# Antibody Fv against a mycobacterial AMP-binding enzyme domain

The target was the AMP-binding enzyme C-terminal domain-containing protein from Mycobacterium.

Target sequence: MIVRGGFKIAPETVVRVLRGHEAVADAAVAGIPDQRLGQIPVAGVELRAGASTTPDKLREHCRSTLTPYEVPAEIYIVDKLPRGAALKIDRRQLIAMLESRRKEPRCARRNMSGNH

Starting Fv, numbered sequentially along each chain: VH: EVQLVESGGGLVQPGGSLRLSCAASGYTDDIGAVHWVRQAPGKGLEWIGGIDTDVDFAIFSPKFKGRFTISADTSKNTAYLQMNSLRAEDTAVYYCARVSNTGGFAYWGQGTLVTVSS VL: DIQMTQSPSSLSASVGDRVTITCRASSSIDDDSLHWYQQKPGKAPKLLIYSASNLQSGVPSRFSGSRSGTDFTLTISSLQPEDFATYYCQQNDNLYTFGQGTKVEIK

Folding the sequences together gives this model.
Amino acid sequence: MIVRGGFKIAPETVVRVLRGHEAVADAAVAGIPDQRLGQIPVAGVELRAGASTTPDKLREHCRSTLTPYEVPAEIYIVDKLPRGAALKIDRRQLIAMLESRRKEPRCARRNMSGNH
Amino acid sequence: EVQLVESGGGLVQPGGSLRLSCAASGYTDDIGAVHWVRQAPGKGLEWIGGIDTDVDFAIFSPKFKGRFTISADTSKNTAYLQMNSLRAEDTAVYYCARVSNTGGFAYWGQGTLVTVSS
Amino acid sequence: DIQMTQSPSSLSASVGDRVTITCRASSSIDDDSLHWYQQKPGKAPKLLIYSASNLQSGVPSRFSGSRSGTDFTLTISSLQPEDFATYYCQQNDNLYTFGQGTKVEIK
Repeated sequence: MIVRGGFKIAPETVVRVLRGHEAVADAAVAGIPDQRLGQIPVAGVELRAGASTTPDKLREHCRSTLTPYEVPAEIYIVDKLPRGAALKIDRRQLIAMLESRRKEPRCARRNMSGNH
Repeated sequence: EVQLVESGGGLVQPGGSLRLSCAASGYTDDIGAVHWVRQAPGKGLEWIGGIDTDVDFAIFSPKFKGRFTISADTSKNTAYLQMNSLRAEDTAVYYCARVSNTGGFAYWGQGTLVTVSS
Repeated sequence: DIQMTQSPSSLSASVGDRVTITCRASSSIDDDSLHWYQQKPGKAPKLLIYSASNLQSGVPSRFSGSRSGTDFTLTISSLQPEDFATYYCQQNDNLYTFGQGTKVEIK
């Protein structure tokens, strides 16, 4: 269970909605610590072979079905979700991966401008 | 560091209205989500409702639906509790509170007193 | 609508006593949805125990929480003078509901 600002979110409900998107092969959702809200829902998504979409389109898909606070605050399209024994999603590795992705500046000016 | 400060309490006549404010401060910590909890003199704690300011979505205890509304102004880092058609039984200390990642109300303001009396 | 019933409503105990407060849910709730608070007169509530049994940071280890079915228990293993307060349980499994409170007086 993820608690976003006191609003409870079932991760499996969010995963089910994400997997309903035609481009999505698999999805995983975790509560990530947030200074303002306590936790926020963050998703990692594997795409089907040859499929293309964006995090924004996936969030829009979620808005059509989920309540506003259930929509993932952030979605990361990844090559492979972390799996442990029995090929189940490894929750600890998932959180570590998502936290690492959140620290990477997307379209950061430093990376686009080259070396300073 | 999160600090919450309620304001706007005072004396109001029955049938009146009052708007309470809950201001949050901190460089890395905009208001986020805020809950309102009240406590009548000598009584227990009672949850009123809460708002997630990122998605502008509020939930309420069924008891308060229709009389109270919760809103926020993120540019002022402040949440509001608008109370209408006030009655004597609405006399209470009103707290704002925030949930930590542990799920409980870990952060509370000091409360503001609302007295509804003729 | 989940009601939380605390027992006892008040108690008196001596410094060093073991104190137990029970909170019963009107229907089944998850462990991660039950929290305990301490409130001293004129002060805001303070979170003691989250998710039934986890100690909030800065809370003395003499406080503990446990569960049996729909009954949740707050225990103070050795009551101290500063533990004079009212204690509340609170659920957030479905909306938010507080117990009516338990006043602990030290004699």

All structures and outcomes here were predicted by computation, and none was measured.

## CDR-L3 and the heavy-chain loops around G5–F7

Light-chain Y96F, in CDR-L3, gave a predicted improvement on the starting design and became the parent. Y96 had hydrogen-bonded to the backbone of target G6. Without the hydroxyl, the ring lay against both G6 and F7, while light-chain N92 took up a bond to G6 and light-chain D30 paired with target K8. An aromatic ring therefore seemed sufficient here, with a neighbour supplying the polar contact.

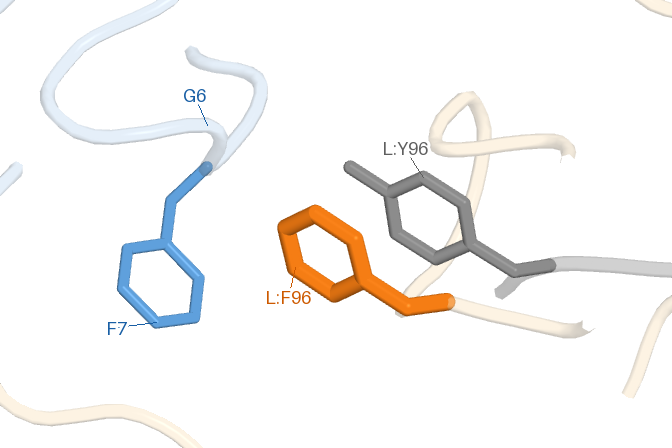
Light-chain Y96F beside target G6 and F7, with the old side chain gray, the new one orange and the target blue. Throughout, dashed lines are the polar contacts of just the one model drawn; the text goes by what most predictions agree on, which may be fewer bonds.

Introducing heavy-chain G32Q, H35S and V99Y led to much looser predicted binding. H35 had bonded to the backbone of target G5 and rested against F7, and the short serine did neither. Q32 leaned on target R36, and Y99 covered G5 and G6 as valine had. Losing the histidine was a plausible cause, though the replacements were not tested separately.

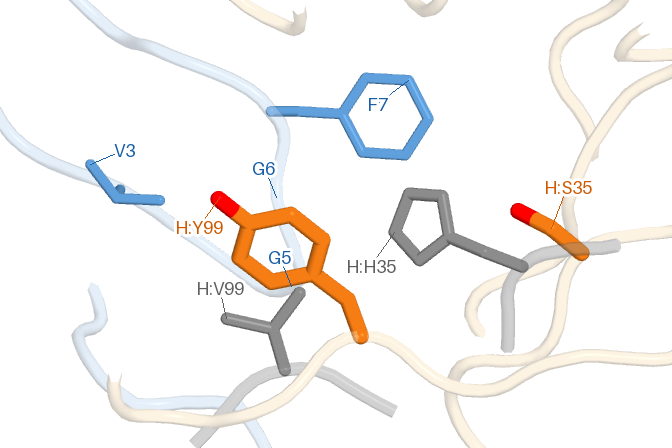
Heavy-chain V99Y and H35S with target V3, G5, G6 and F7.

The heavy-chain T28N, G50L and V55Q mutant was predicted to be a far weaker binder than the parent. T28 had only grazed the target's C-terminal tail, G50 had sat near F7, and V55 had made hydrophobic contact with the helical P68 and Y69. The mutant could not be placed reliably on the target, so any crowding by leucine or polarity mismatch from glutamine remained conjecture.

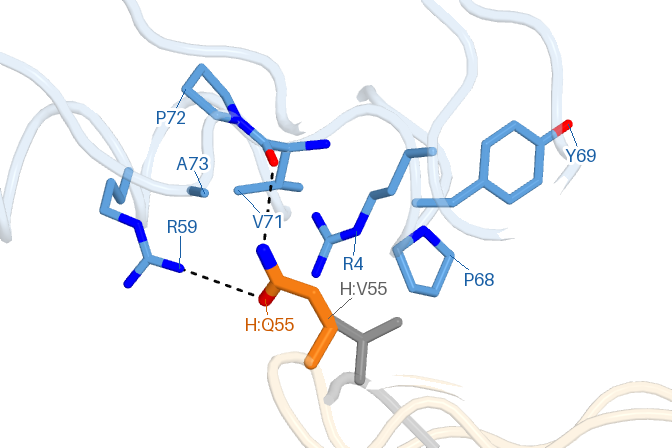
Heavy-chain V55Q with target residues including R4, P68 and Y69.

## CDR-H2 and CDR-H3

Heavy-chain D52E, in CDR-H2, was a predicted regression from the parent. Glutamate kept the salt bridge to target R4 and added contact with L37, while heavy-chain D30 gained a salt bridge to R36. These contacts did not account for the decline, although the longer side chain may have fitted less comfortably.

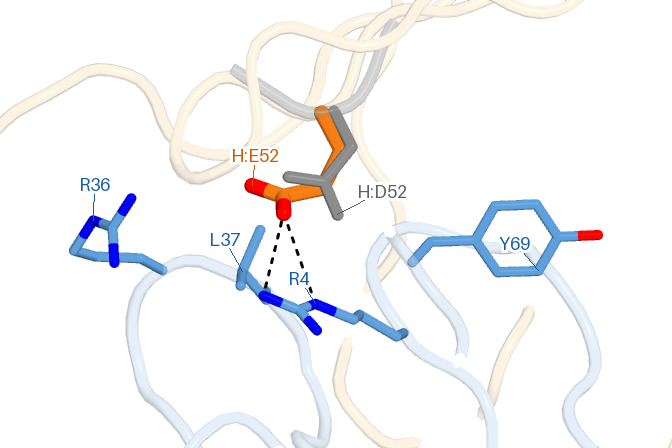
Heavy-chain D52E with target R4, R36, L37 and Y69.

With heavy-chain V99T and G104E in CDR-H3, modelled binding tightened, and this mutant became the parent. Threonine, close to valine in shape, stayed against target G5 and G6 and added a hydrogen bond to the G6 backbone. Glycines leave their backbone accessible, which may suit a small polar partner. Position 104 made no lasting target contact before or after, but an indirect contribution could not be excluded. Elsewhere, heavy-chain W47 met target F7 and heavy-chain T53 bonded to R36, while light-chain D30 and D93 lost their salt bridges to K8.

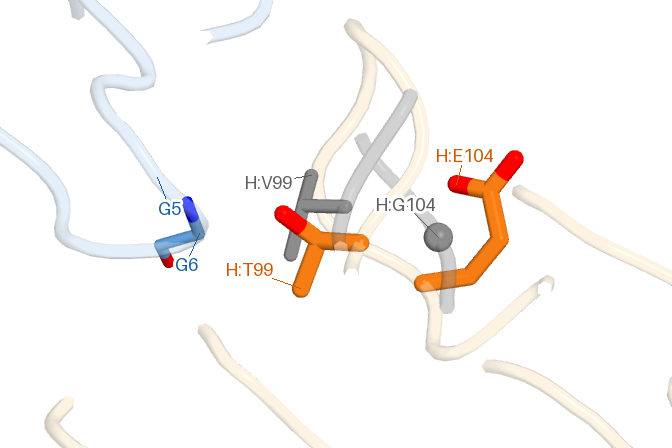
Heavy-chain V99T and G104E with target G5 and G6.

The heavy-chain T102V mutant was about equal to the parent in predicted binding and was not kept. Both side chains only brushed target V3, suggesting that the hydroxyl mattered little. The light-chain salt bridges to K8 returned, while heavy-chain T53 lost its bond to R36 and heavy-chain N101 lost contacts with G38 and Q39.

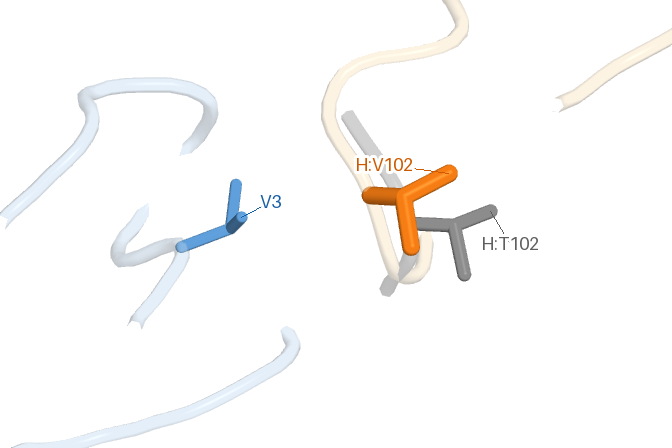
Heavy-chain T102V beside target V3.

Heavy-chain G32A with T99M brought a large predicted regression. Alanine pressed against target R36 and L37, which glycine had scarcely reached. Methionine still covered G5 and G6 but gave up threonine's hydrogen bond, and the bond from heavy-chain T53 to R36 also disappeared. Both replacements added bulk close to the target, so either might have pushed the loops out of position.

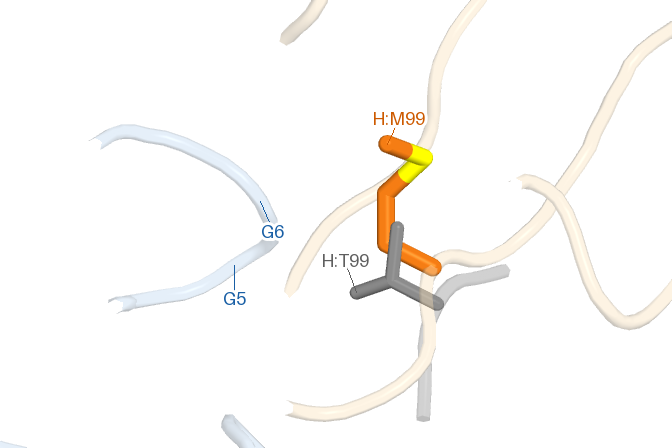
Heavy-chain T99M with target G5 and G6.

## CDR-H1 and CDR-L3

When heavy-chain D30S was combined with light-chain N92L and F96Y, predicted binding held steady, and the parent was retained. S30 formed hydrogen bonds to target R36, where aspartate had simply rested against it. L92 gave up asparagine's bond to the G6 backbone, the restored Y96 made its own, and heavy-chain T99 lost contact with G6. Gains and losses may have cancelled, so tyrosine at 96 was not necessarily a liability in every setting.

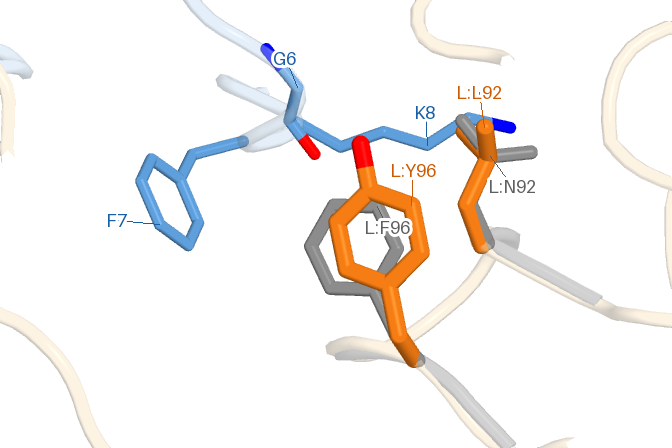
Light-chain F96Y and N92L with target G6, F7 and K8.

The mutant carrying heavy-chain D30I and light-chain F96W bound much like the parent in the prediction and was set aside. I30 bonded to target R36 through backbone, which required no particular side chain. W96 covered G6 and F7 as phenylalanine had, although heavy-chain W47 lost F7 and light-chain N92 lost G6. The larger ring appeared to be tolerated without a net benefit.

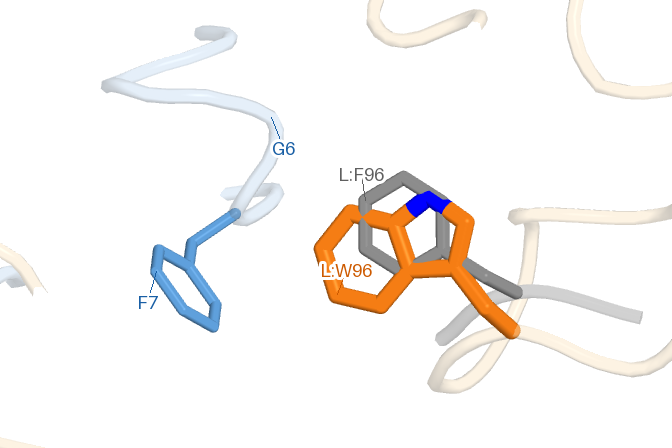
Light-chain F96W with target G6 and F7.

Heavy-chain D30L with A33P fell far below the parent in predicted binding. L30 kept only faint contact with target R36, while P33 added L37 to alanine's contact with G5. Heavy-chain T99 lost its G5 contact and its G6 bond, and heavy-chain T53 no longer bonded to R36. Since serine and isoleucine had been accommodated at 30, the likelier cause was proline, whose rigid ring may have distorted CDR-H1.

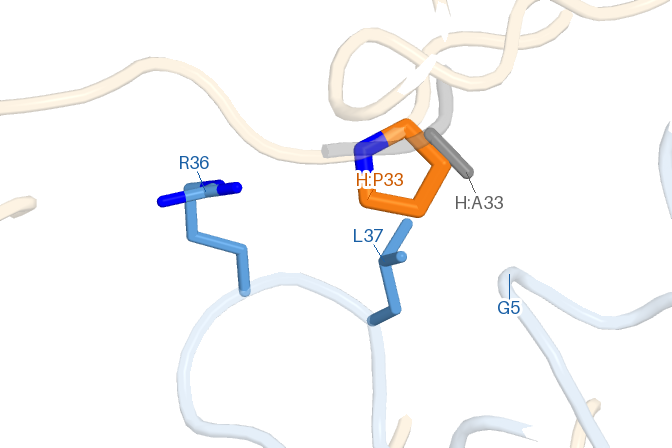
Heavy-chain A33P with target G5, R36 and L37.

Introducing heavy-chain G103S and light-chain D93E loosened predicted binding. Serine settled against target V3, which glycine had only skimmed, and position 93 remained at the fringe of K8 with either acid. Heavy-chain N101 lost its backbone bond to target Q39. CDR-H3 may have needed glycine's flexibility, but the contacts did not single out either replacement.

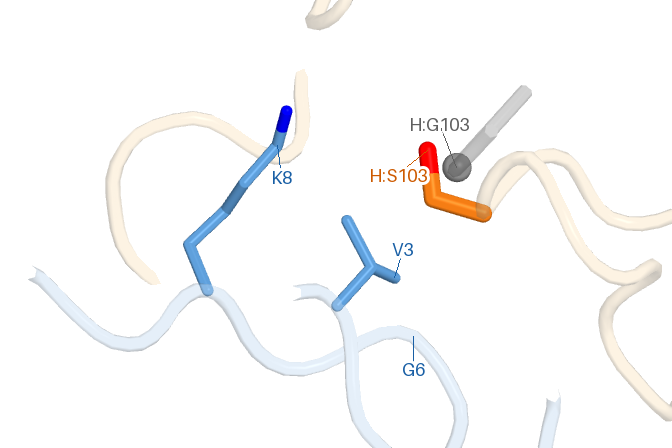
Heavy-chain G103S with target V3, G6 and K8.

## The heavy-chain loops facing Q35–G38

The heavy-chain D29Y, S100P and T102L mutant was a stronger predicted binder than the parent and took its place. D29 had made no persistent contact, whereas Y29 lay against target Q35 and R36, long side chains that can suit an aromatic ring. P100 came lightly against G38, which serine had not, and may have stiffened CDR-H3. L102 stayed marginal to V3. Light-chain D30 and D93 regained their salt bridges to K8, while heavy-chain T99 lost G6. Tyrosine made the clearest new contact, but its contribution was not isolated.

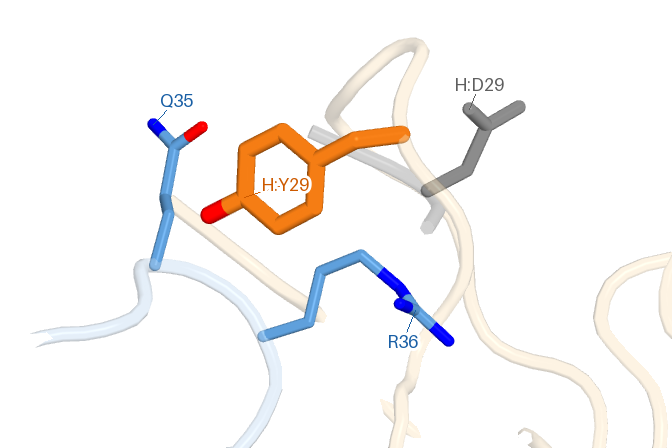
Heavy-chain D29Y with target Q35 and R36, the old binder overlaid on the new pose.

Heavy-chain D30E with N101T made no appreciable predicted difference, so the parent stayed. Position 30 kept its backbone hydrogen bond to target R36, and position 101 remained only loosely near V3 and G38. Neither interaction seemed to depend much on the side chain.

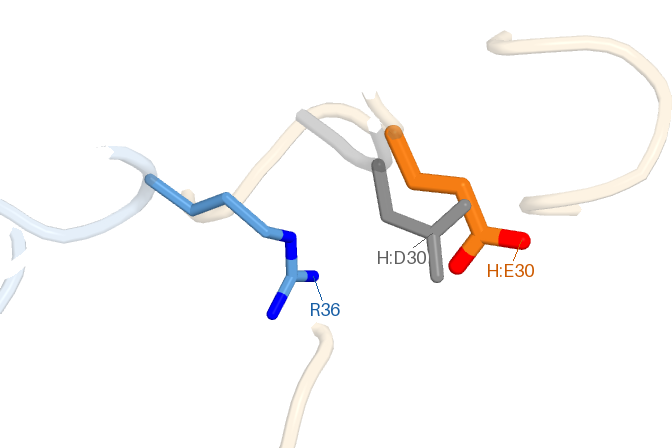
Heavy-chain D30E beside target R36.

With heavy-chain D54W, V55W and P100Y, modelled binding became much looser. W54 touched target R36 but could not supply aspartate's salt bridge. W55 left P68 for R4, L37, I40 and A73, and Y100 lost proline's slight contact with G38. Heavy-chain D30 also lost its bond to R36. The added hydrophobic surface probably could not make up for the lost charge pairing and altered fit.

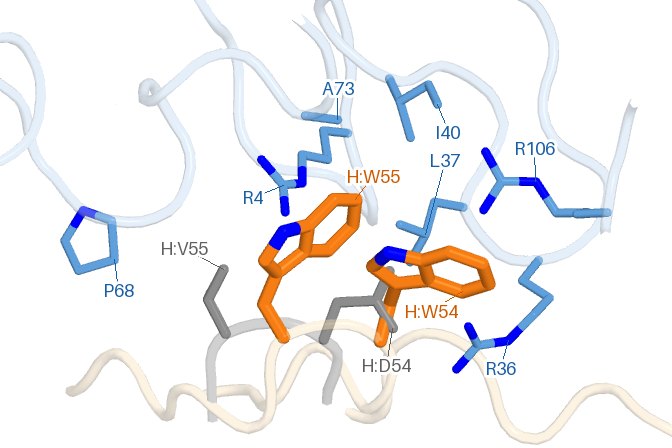
Heavy-chain V55W and D54W with target residues including R4, R36, L37 and P68.

The heavy-chain G32E and A33L mutant was predicted to bind far more weakly than the parent. G32 had sat at the edge of target R36 and L37, and A33 against G5. No dependable bound arrangement emerged, leaving the new contacts unknown. Crowding was a reasonable inference, since every mutant that enlarged either position had fared badly, though always with other replacements present.

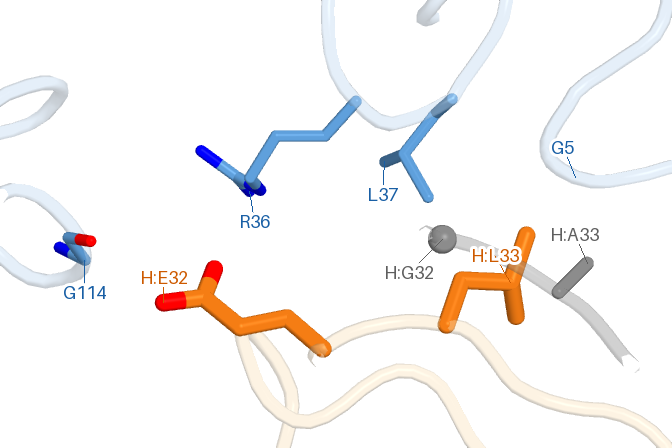
Heavy-chain A33L and G32E with target G5, R36, L37 and G114.

## The complete interface

The best design overall carried light-chain Y96F and heavy-chain D29Y, V99T, S100P, T102L and G104E. It was predicted to bind far better than the starting Fv, with a confidently modelled interface.

Final sequence: VH: EVQLVESGGGLVQPGGSLRLSCAASGYTYDIGAVHWVRQAPGKGLEWIGGIDTDVDFAIFSPKFKGRFTISADTSKNTAYLQMNSLRAEDTAVYYCARTPNLGEFAYWGQGTLVTVSS VL: DIQMTQSPSSLSASVGDRVTITCRASSSIDDDSLHWYQQKPGKAPKLLIYSASNLQSGVPSRFSGSRSGTDFTLTISSLQPEDFATYYCQQNDNLFTFGQGTKVEIK

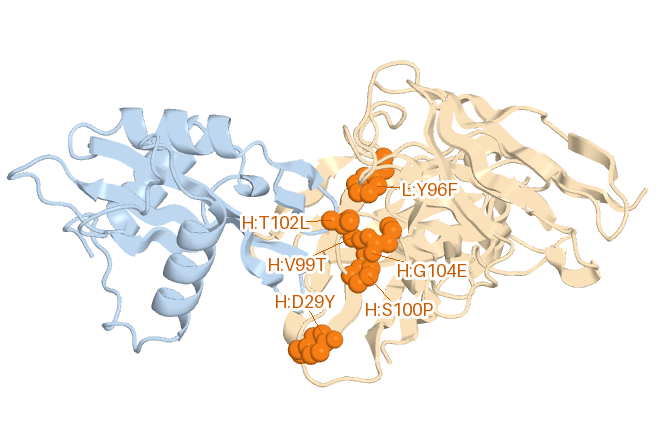
The whole final complex, with the target pale blue, the binder pale orange and side chains that differ from the start as orange spheres.

The predictions favored a close fit around target G5, G6 and F7. That meant small residues at heavy-chain 33 and 99, heavy-chain H35 and light-chain N92 bonding to the exposed backbone, and an aromatic ring at light-chain 96, with heavy-chain W47 and I59 also meeting F7.

The target's basic residues were matched by short acids: heavy-chain D52 for R4, heavy-chain D54 for R36, and light-chain D30, D32 and D93 for K8. Target R36 was further held by heavy-chain Y29, T53 and R98 and a backbone bond from heavy-chain D30. Hydrophobic heavy-chain V55, F57 and I59 covered the target's P68–Y69 patch.

Heavy-chain 30, 101 and 102 appeared to leave room for variation. The predictions argued against lengthening heavy-chain D52. They also disfavored, on evidence from combined replacements only, enlarging heavy-chain G32, A33, G103 or residue 99, removing H35 or D54, and placing a polar or very large side chain at heavy-chain 55.